Reading an antibody interface on an excisionase-family protein

The target is an excisionase-family protein from Pseudonocardiaceae that contains a DNA-binding domain. The site is a largely helical surface with adjoining loops, where hydrophobic side chains lie among polar and charged ones.

Target sequence: MADKTPPAYLPVSEAAAHLSVSEVTIRRAIRAGKLPHIRLGRLVRVAVDDLDAFAAAHRVAGVTRDPQ

Starting antibody Fv: VH: QVQLVQSGAEVKKPGASVKVSCKASGYTFTSSTMHWVRQAPGQGLEWMGRILIKYGLTKYAPRLQDRVTMTRDTSTSTVYMELSSLRSEDTAVYYCARLGDLSDDEDLYIQYWGQGTTVTVSS VL: DVVMTQSPLSLPVTLGQPASISCKSSQSLIIFGDNNNLNWFQQRPGQSPRRLIYKISNRDSGVPDRFSGSGSGTDFTLKISRVEAEDVGVYYCMQRDMISDTFGQGTRLEIK

Predicted structure:
């Protein structure tokens, strides 16, 4: 059995799969400046750690209920 | 033809571990996410986790996170789910599933499910 | 943790009549303006589950048009316009938040 070490960066399609959201959601987050990214010409790459941080921060930000 | 074929039924004692395999064929294995879902007798579905196969990146259900490990072997097109410290309440049918959640591409929404693997935990 | 609550848990229906299943989440499922984080599954007796609806309202391949999904935020509905014998089974909603997925407890649909 051969496993790859997870890459530091993912393209948009794989970033969307990692977070179980649409590619549009990833692109919106990038356009809004909420998701750090690298641009190499036409290629967009997003760090796995940044995706996980975005998910954690968005979950808190997406809840409008007053915390108890 | 796309197929997900799971390993056979298992009987385990409390405290042991079980490792269920899910062998994929008929599609490009590394272009998908694999989910694991279990169902205890007479109960509903419980999502266990998912693995992004190309990189082995996982997300696990929080209440199972300490006991579940999902891996894959790209050379055999096989995904594994291992559950440790088994308890009687882990008795269930375990399913692997490809749900087509990598893009908006219409072909990626075609779903496939394994046949299920019965794991029985009893003393 | 997001909790998904379905009602009713048991749904006896006369053949040819409509059926409606509610699913409510403990938190909004809107993620960054994207209201697409709810799926519906069907499990017929003795079978593996199958996804019926993805992204709230899109039917999966091979799903009859008598199934429709709707909803937003915390409130979601699966409708069957005219129940057929093959529709007997248990129906589950499933939310997808960026951390994990969660099923509702299920609604058992039976023919009276």
């Amino acid at each position: 059995m051969a496993d790859k070490t997870p890459p530091a960066y993912l393209p948009v399609s794989e970033a969307a799969a990692h977070l179980s959201v649409s590619e549009v959601t990833i692109r919106r987050a990038i356009r809004a400046g909420k998701l750090p990214h690298i641009r190499l010409g036409r290629l967009v790459r997003v760090a796995v750690d940044d995706l996980d941080a975005f998910a954690a921060a968005h979950r808190v930000a997406g809840v409008t209920r007053d915390p108890q | 033809q796309v197929q997900l074929v799971q390993s056979g039924a298992e009987v385990k004692k409390p405290g042991a571990s079980v490792k269920v395999s899910c062998k994929a064929s008929g599609y490009t294995f590394t272009s998908s996410t694999m989910h694991w879902v279990r169902q205890a007798p007479g109960q509903g579905l419980e999502w266990m986790g998912r693995i992004l196969i190309k990189y082995g990146l996982t997300k696990y259900a929080p209440r199972l996170q300490d006991r579940v490990t999902m891996t894959r072997d790209t050379s055999t097109s096989t995904v594994y789910m291992e559950l440790s410290s088994l308890r009687s309440e882990d008795t269930a049918v375990y399913y692997c599933a490809r749900l087509g959640d990598l893009s908006d591409d219409e072909d990626l929404y075609i779903q496939y499910w394994g046949q299920g693997t019965t794991v029985t935990v009893s003393s | 943790d997001v909790v998904m609550t379905q009602s009713p848990l048991s749904l006896p229906v006369t053949l040819g009549q409509p059926a409606s299943i509610s699913c409510k989440s403990s938190q909004s499922l809107i993620i960054f303006g994207d209201n697409n984080n709810l799926n519906w599954f069907q499990q017929r007796p003795g079978q593996s589950p199958r996804r019926l609806i993805y992204k709230i309202s899109n039917r999966d391949s091979g799903v009859p048009d008598r199934f429709s999904g709707s909803g937003s935020g915390t409130d979601f509905t699966l409708k069957i316009s005219r129940v057929e014998a093959e529709d007997v089974g248990v129906y589950y909603c499933m939310q997808r938040d960026m951390i994990s997925d969660t099923f509702g407890q299920g609604t058992r649909l039976e023919i009276k």

Structures and binding outcomes here are all computed predictions, not measurements. Numbering runs sequentially along each chain. Antibody residues carry VH or VL, and unprefixed residues belong to the target.

At the start, CDR-H2 lies against L10, E14 and H18, while CDR-L1 and CDR-L3 cover V21, R28, F54 and H58. Each mutant is made from and compared with the baseline, the best design so far.

Problem: What happens with VL N35P in CDR-L1 and VL M98P in CDR-L3?

Solution: Predicted binding is about the same, so the baseline stays. VL position 35 has no steady target contact either way. VL P98 keeps the methionine's contacts with L19, V21, A55 and H58 but loses F54, suggesting that the long side chain is dispensable.

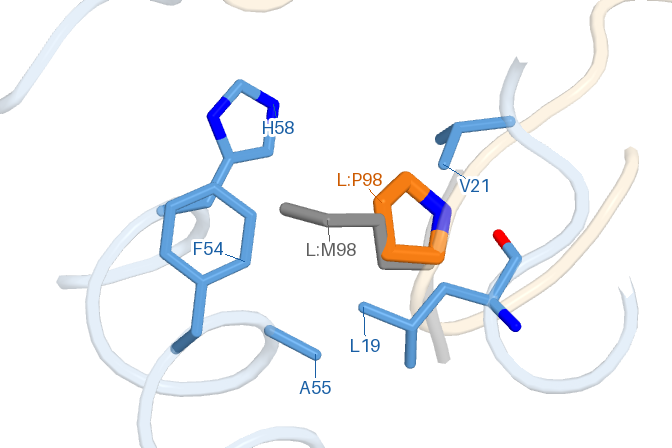
VL M98P beside L19, V21, F54, A55 and H58, with the old side chain gray, the new one orange and the target blue. Only one of the repeated predictions is pictured each time, with dashes for its possible hydrogen bonds; a bond that most other predictions lack is treated as absent in the text.

Problem: How do VH R50Y in CDR-H2, VL F32T in CDR-L1 and VL I99F in CDR-L3 fare?

Solution: This mutant is predicted to bind far worse. Previously, VH R50 hydrogen-bonds to S20 and the H18 backbone, VL F32 nestles among residues including A29 and F54, and VL I99 meets A55 and R59. The mutant cannot be placed reliably, so its contacts cannot identify a culprit.

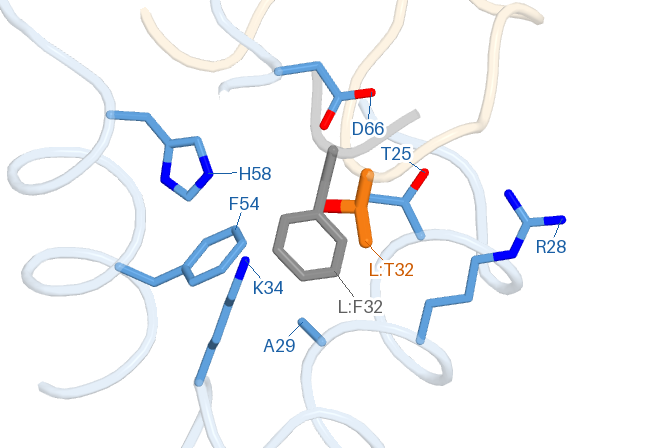
VL F32T with T25, R28, A29, K34, F54 and H58.

Problem: What follows from VL I31F in CDR-L1 with VL R96Q and VL M98P in CDR-L3?

Solution: The mutant is predicted to bind better and becomes the baseline. Where VL I31 meets only H58, VL F31 spreads across V21, F54, A55, H58 and R59. VL P98 retreats to L19, and VL Q96 gives up the arginine's hydrogen bond to S20. The broad aromatic ring plausibly takes over the surface that methionine vacates, though the credit belongs to the set.

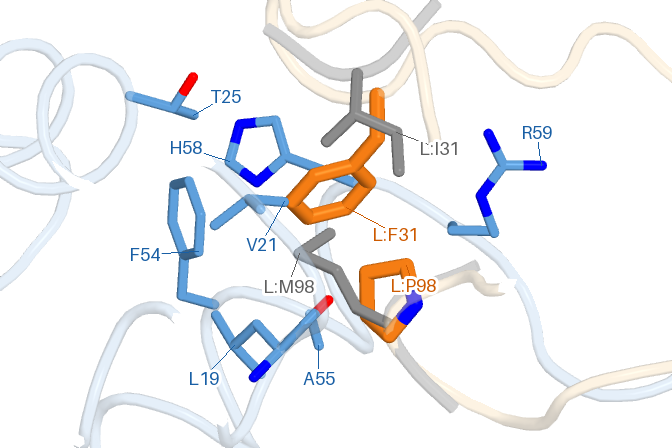
VL I31F and VL M98P with L19, V21, F54, A55, H58 and R59.

Problem: What do VH I110K in CDR-H3 and VL D34V in CDR-L1 do?

Solution: A weaker binder is expected. VL D34 hydrogen-bonds to S22 and T25, which valine's side chain cannot do, and VL V34 rests against V24 instead. Losing those bonds may be costly, although the new charge at VH position 110, which has no steady target contact, could act indirectly.

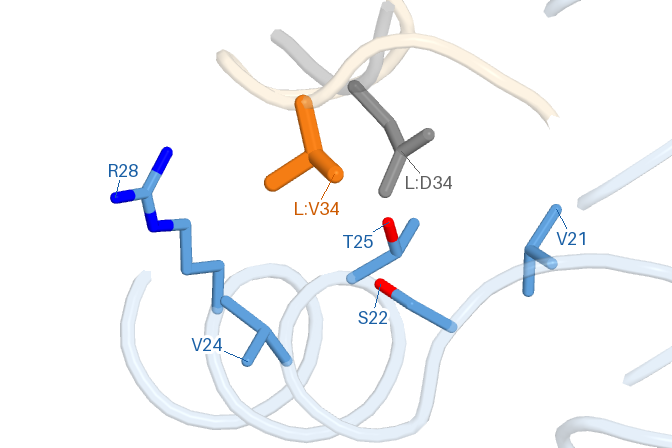
VL D34V with V21, S22, V24, T25 and R28.

Problem: How does VH R50L in CDR-H2 fare alongside VL N36W in CDR-L1?

Solution: Predicted binding is far worse, and no reliable arrangement of the complex emerges. Leucine cannot reproduce the hydrogen bond from VH R50 to the H18 backbone. Tryptophan adds bulk where VL N36 makes no steady contact and might crowd its loop. Either edit could be responsible.

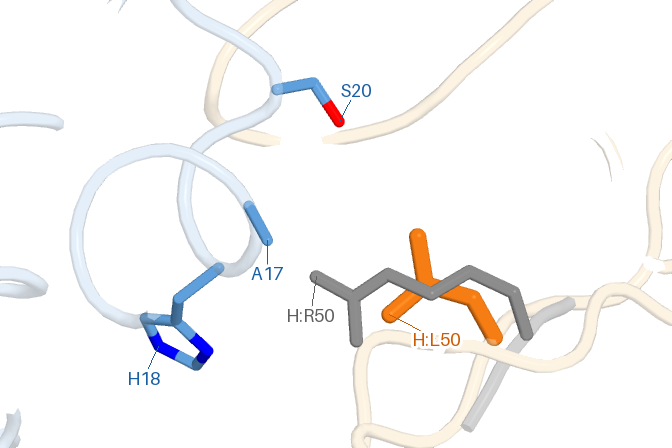
VH R50L with A17, H18 and S20.

Problem: What if CDR-H2 takes both VH Y55T and VH L57F?

Solution: The pair is predicted to bind far worse. VH Y55 lies across L10, P11 and E14, whereas the short threonine only grazes L10. VH F57 keeps V48 but trades L10 for H18. Uncovering the hydrophobic L10 is a likely cost, despite new polar contacts elsewhere.

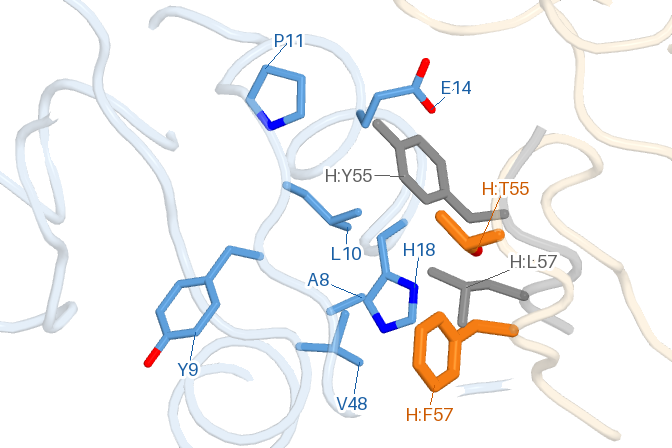
VH Y55T and VH L57F with L10, P11, E14, H18 and V48.

Problem: Where do VH R50S in CDR-H2 and VH L102Y in CDR-H3 lead?

Solution: The mutant is expected to be a weaker binder. Serine loses the arginine's bond to the H18 backbone, and tyrosine loses the leucine's contact with A17. Neither finds a steady new partner, so the hold on this helix appears to loosen.

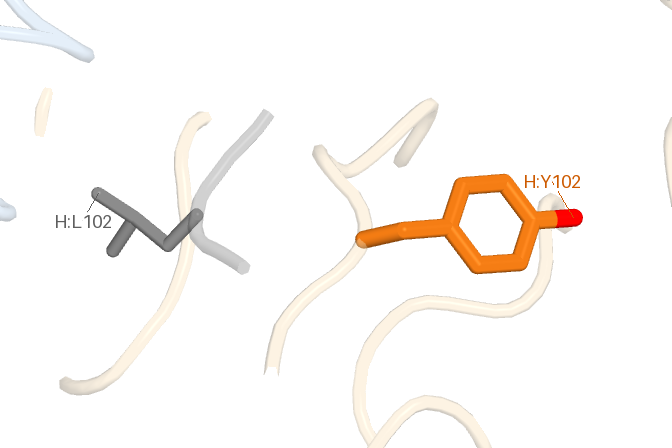
VH L102Y, with the old binder overlaid on the new pose and no target residue near enough to draw.

Problem: What comes of VH L57M in CDR-H2 with VL I30Q and VL F32M in CDR-L1?

Solution: A much weaker binder is expected. VL M32 keeps contacts around R28 but loses F54 and H58, ring-bearing partners that suit phenylalanine. VH M57 leaves L10 and V48 for P6 and H18. Both losses could matter, while VL position 30 makes no steady contact before or after.

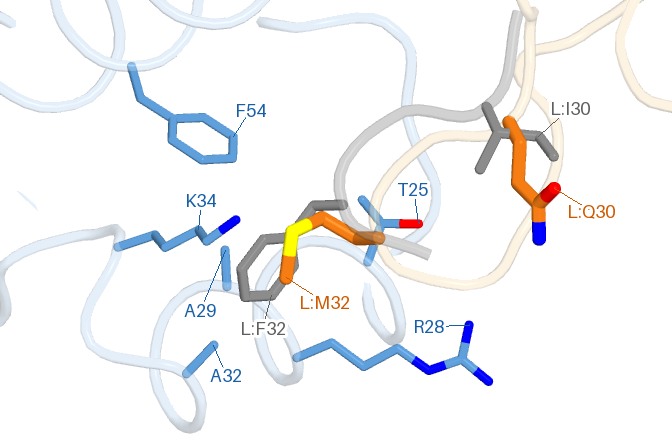
VL F32M and VL I30Q with T25, R28, A29, K34 and F54, the old binder overlaid on the new pose.

Problem: How does the baseline respond to VL Q27Y and VL F32Y in CDR-L1?

Solution: Predicted binding hardly changes, and neither edit is kept. VL Y32 retains F54, H58 and the backbone hydrogen bond to R28, consistent with one aromatic ring standing in for another. VL Y27 settles more firmly against R59 and V63, without evident net benefit.

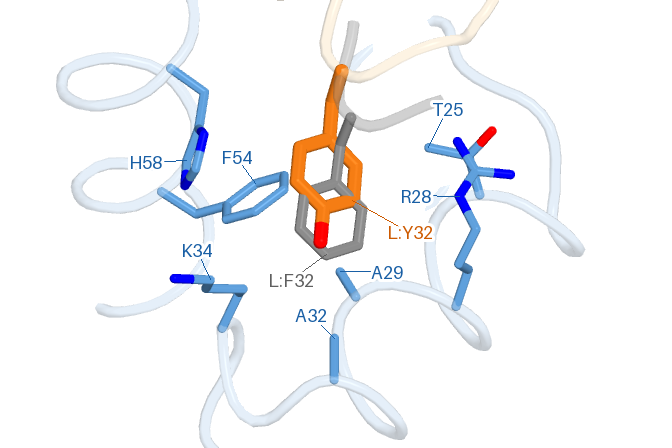
VL F32Y with R28, A29, K34, F54 and H58.

Problem: What is the effect of VL G33K in CDR-L1 with VL D97E in CDR-L3?

Solution: This mutant is predicted to bind worse. VL E97 preserves the salt bridge to R59 but loses the aspartate's close packing there. VL K33, like the glycine, merely brushes R28. A looser fit at R59 or the loss of glycine's backbone freedom might explain the result.

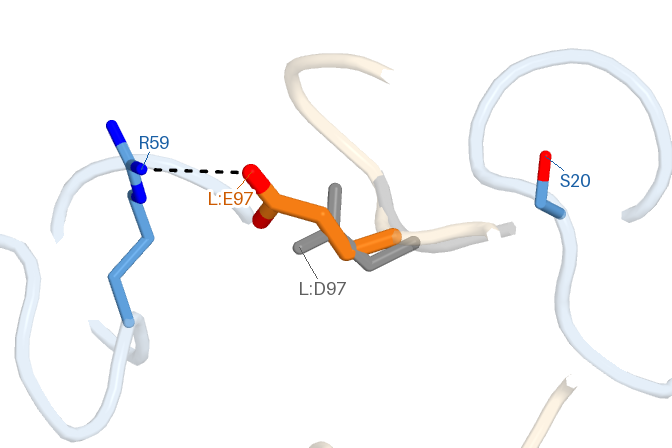
VL D97E with S20 and R59.

Problem: What about VH K59H in CDR-H2 and VL N36T in CDR-L1?

Solution: The mutant is expected to bind about as well as the baseline, which stays. VH H59 leans on H18 in place of the lysine's hydrogen bond to S20. VH R50 picks up a bond to S20, perhaps compensating, and VL position 36 still has no steady contact.

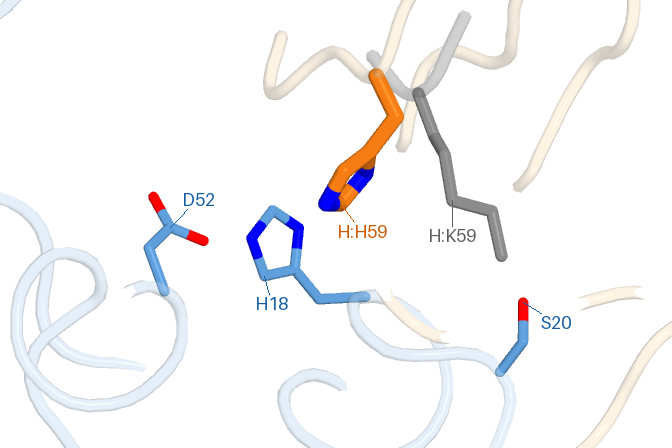
VH K59H with H18, S20 and D52.

Problem: How do VH T33V in CDR-H1 and VL N36L in CDR-L1 fare?

Solution: A stronger binder is expected, and both edits enter the baseline. Each swaps a polar side chain for a hydrophobic one, yet VH V33 stays off the target and VL L36 only skims S20 and V21. Nearby, VL D34 gives up V21 and S22 and gains a salt bridge with R28. The benefit may come indirectly, through how the loops sit.

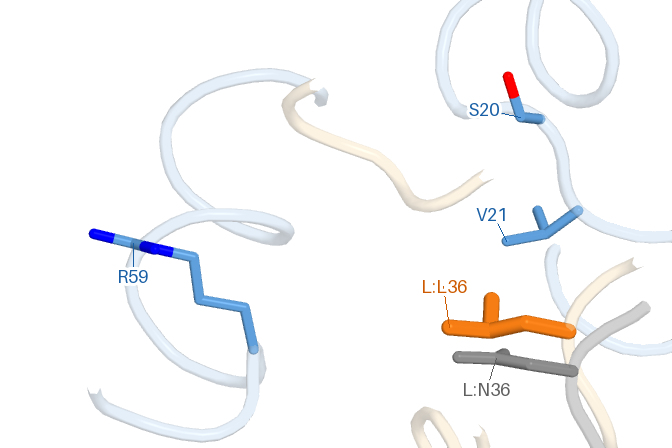
VL N36L with S20, V21 and R59.

Problem: What happens when VL F31I and VL P98M restore the starting residues at those positions?

Solution: The mutant is predicted to bind far worse. VL I31 holds F54 and H58 but lets go of V21, T25, A55 and R59, while VL M98 regains its original contacts. Since the earlier mutant with VL M98P and no new ring is neutral, VL F31 seems the likelier contributor, possibly with proline making room for it.

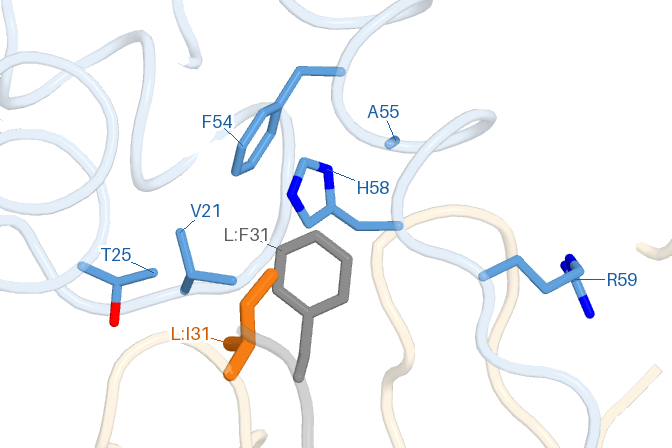
VL F31I with V21, T25, F54, A55, H58 and R59.

Problem: What results from VH K59D in CDR-H2, VH L102Y in CDR-H3 and VL Q96G in CDR-L3?

Solution: The prediction is a much weaker binder, with no dependable placement on the target. In the baseline, VH K59 hydrogen-bonds to S20, VH L102 touches E14 and A17, and VL Q96 grazes S20. Charge reversal, added bulk and extra flexibility arrive together, so their effects cannot be separated.

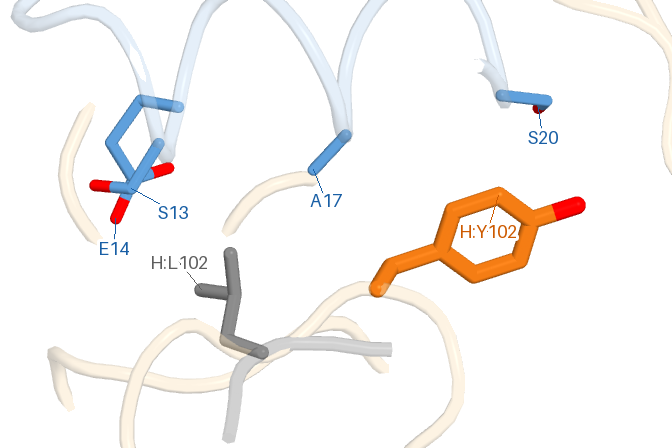
VH L102Y with S13, E14, A17 and S20, the mutant overlaid on the earlier design's pose.

Problem: What do VL G33S in CDR-L1 and VL Q96Y in CDR-L3 bring?

Solution: Predicted binding is far worse. Both positions gain contact: VL S33 rests on R28 with a backbone hydrogen bond, and VL Y96 presses against S20. Elsewhere, however, VH K59 loses S20, VH L52 loses A17 and VL F31 loses A55 as other polar contacts form. The larger residues may shift the overall fit, but the contacts do not clearly explain so large a drop.

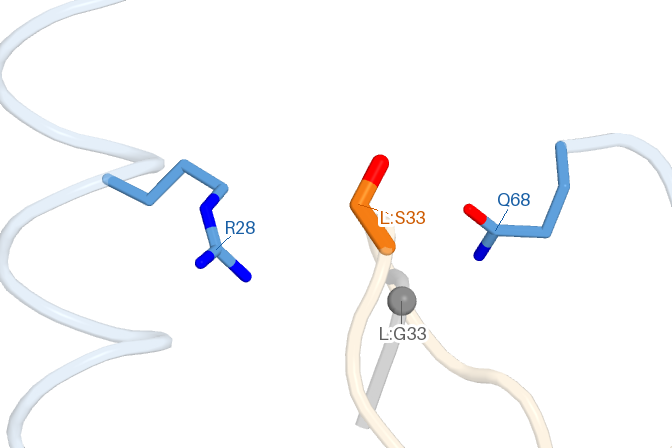
VL G33S with R28 and Q68.

Problem: How does VH L52Y in CDR-H2 fare with VL S28F in CDR-L1?

Solution: This is expected to be a far weaker binder. VH L52 sits against A17 and H18, whereas tyrosine reaches to E14 and hydrogen-bonds there. VH Y55 also loses P7 and P11, and VL position 28 has no steady contact in either form. New polar bonds to E14 apparently fail to replace the lost packing.

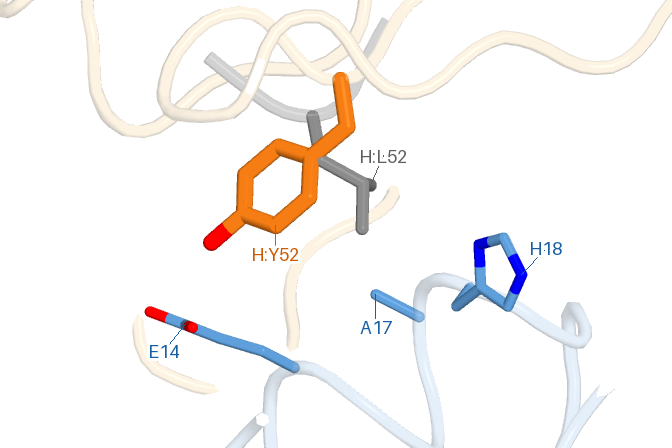
VH L52Y with E14, A17 and H18.

Problem: What follows from VH S31D in CDR-H1 and VL N35P in CDR-L1?

Solution: The mutant is predicted to bind better and becomes the baseline. Neither position has a steady target contact before or after, so contacts do not explain the gain. Proline might stiffen its loop, or aspartate might alter longer-range electrostatics, but both ideas are conjecture.

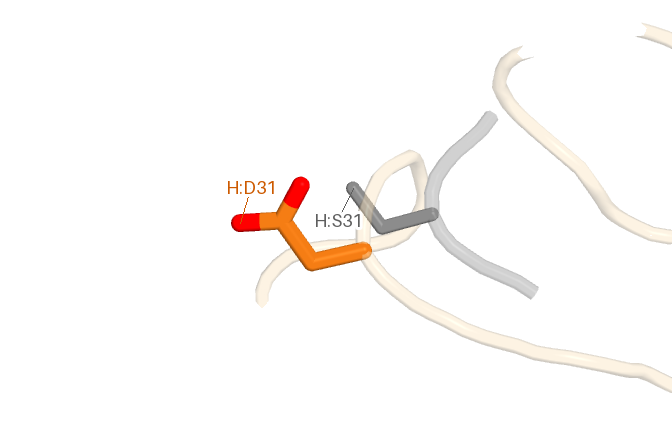
VH S31D, with no target residue near enough to draw.

Problem: What is the effect of VH D101A in CDR-H3 and VL S28N in CDR-L1?

Solution: Predicted binding is essentially unchanged, and the baseline stays. Alanine drops a faint contact with A17, asparagine gains faint ones with V60 and G62, and VH K59 loses its bond to S20. Both edited positions appear peripheral.

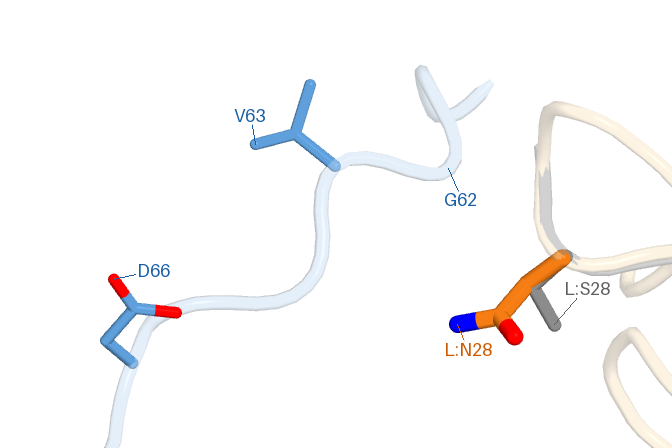
VL S28N with G62, V63 and D66.

The best design overall carries VH S31D and VH T33V, together with VL I31F, VL N35P, VL N36L, VL R96Q and VL M98P. It is predicted to bind far better than the start, with a confidently modelled interface.

Final sequence: VH: QVQLVQSGAEVKKPGASVKVSCKASGYTFTDSVMHWVRQAPGQGLEWMGRILIKYGLTKYAPRLQDRVTMTRDTSTSTVYMELSSLRSEDTAVYYCARLGDLSDDEDLYIQYWGQGTTVTVSS VL: DVVMTQSPLSLPVTLGQPASISCKSSQSLIFFGDPLNLNWFQQRPGQSPRRLIYKISNRDSGVPDRFSGSGSGTDFTLKISRVEAEDVGVYYCMQQDPISDTFGQGTRLEIK

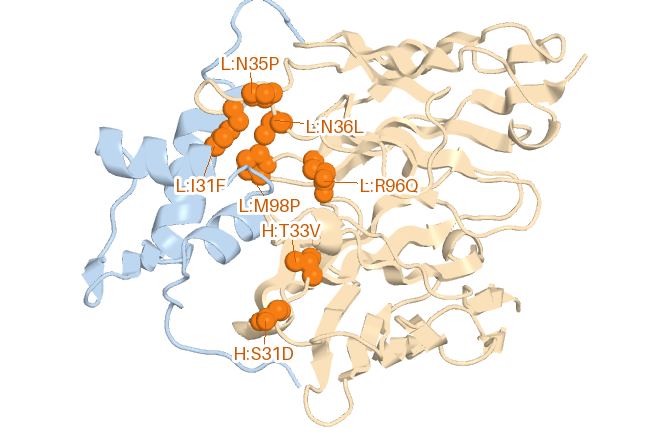
The final complex, with the target pale blue, the binder pale orange and side chains that differ from the start as orange spheres.

Against this target, the predictions favor aromatic rings at VL positions 31 and 32, covering F54, H58 and their surroundings. Phenylalanine suits the first, paired with a compact VL P98, while phenylalanine or tyrosine suits the second. Around them, the favored design has VL D34 engaging T25 and R28, and keeps VL G33 and VL D97.

On the VH side, the predictions favor VH R50 bonding to the H18 backbone, VH Y55 and VH L57 covering L10, and VH L52 and VH L102 lying against A17. They disfavor mutants that strip those aromatic rings, replace that arginine, or put bulky rings in place of those leucines. Because edits come in groups, each preference is an inference. Extra hydrogen bonds or salt bridges are no assurance of better predicted binding, especially when they come at the expense of this packing.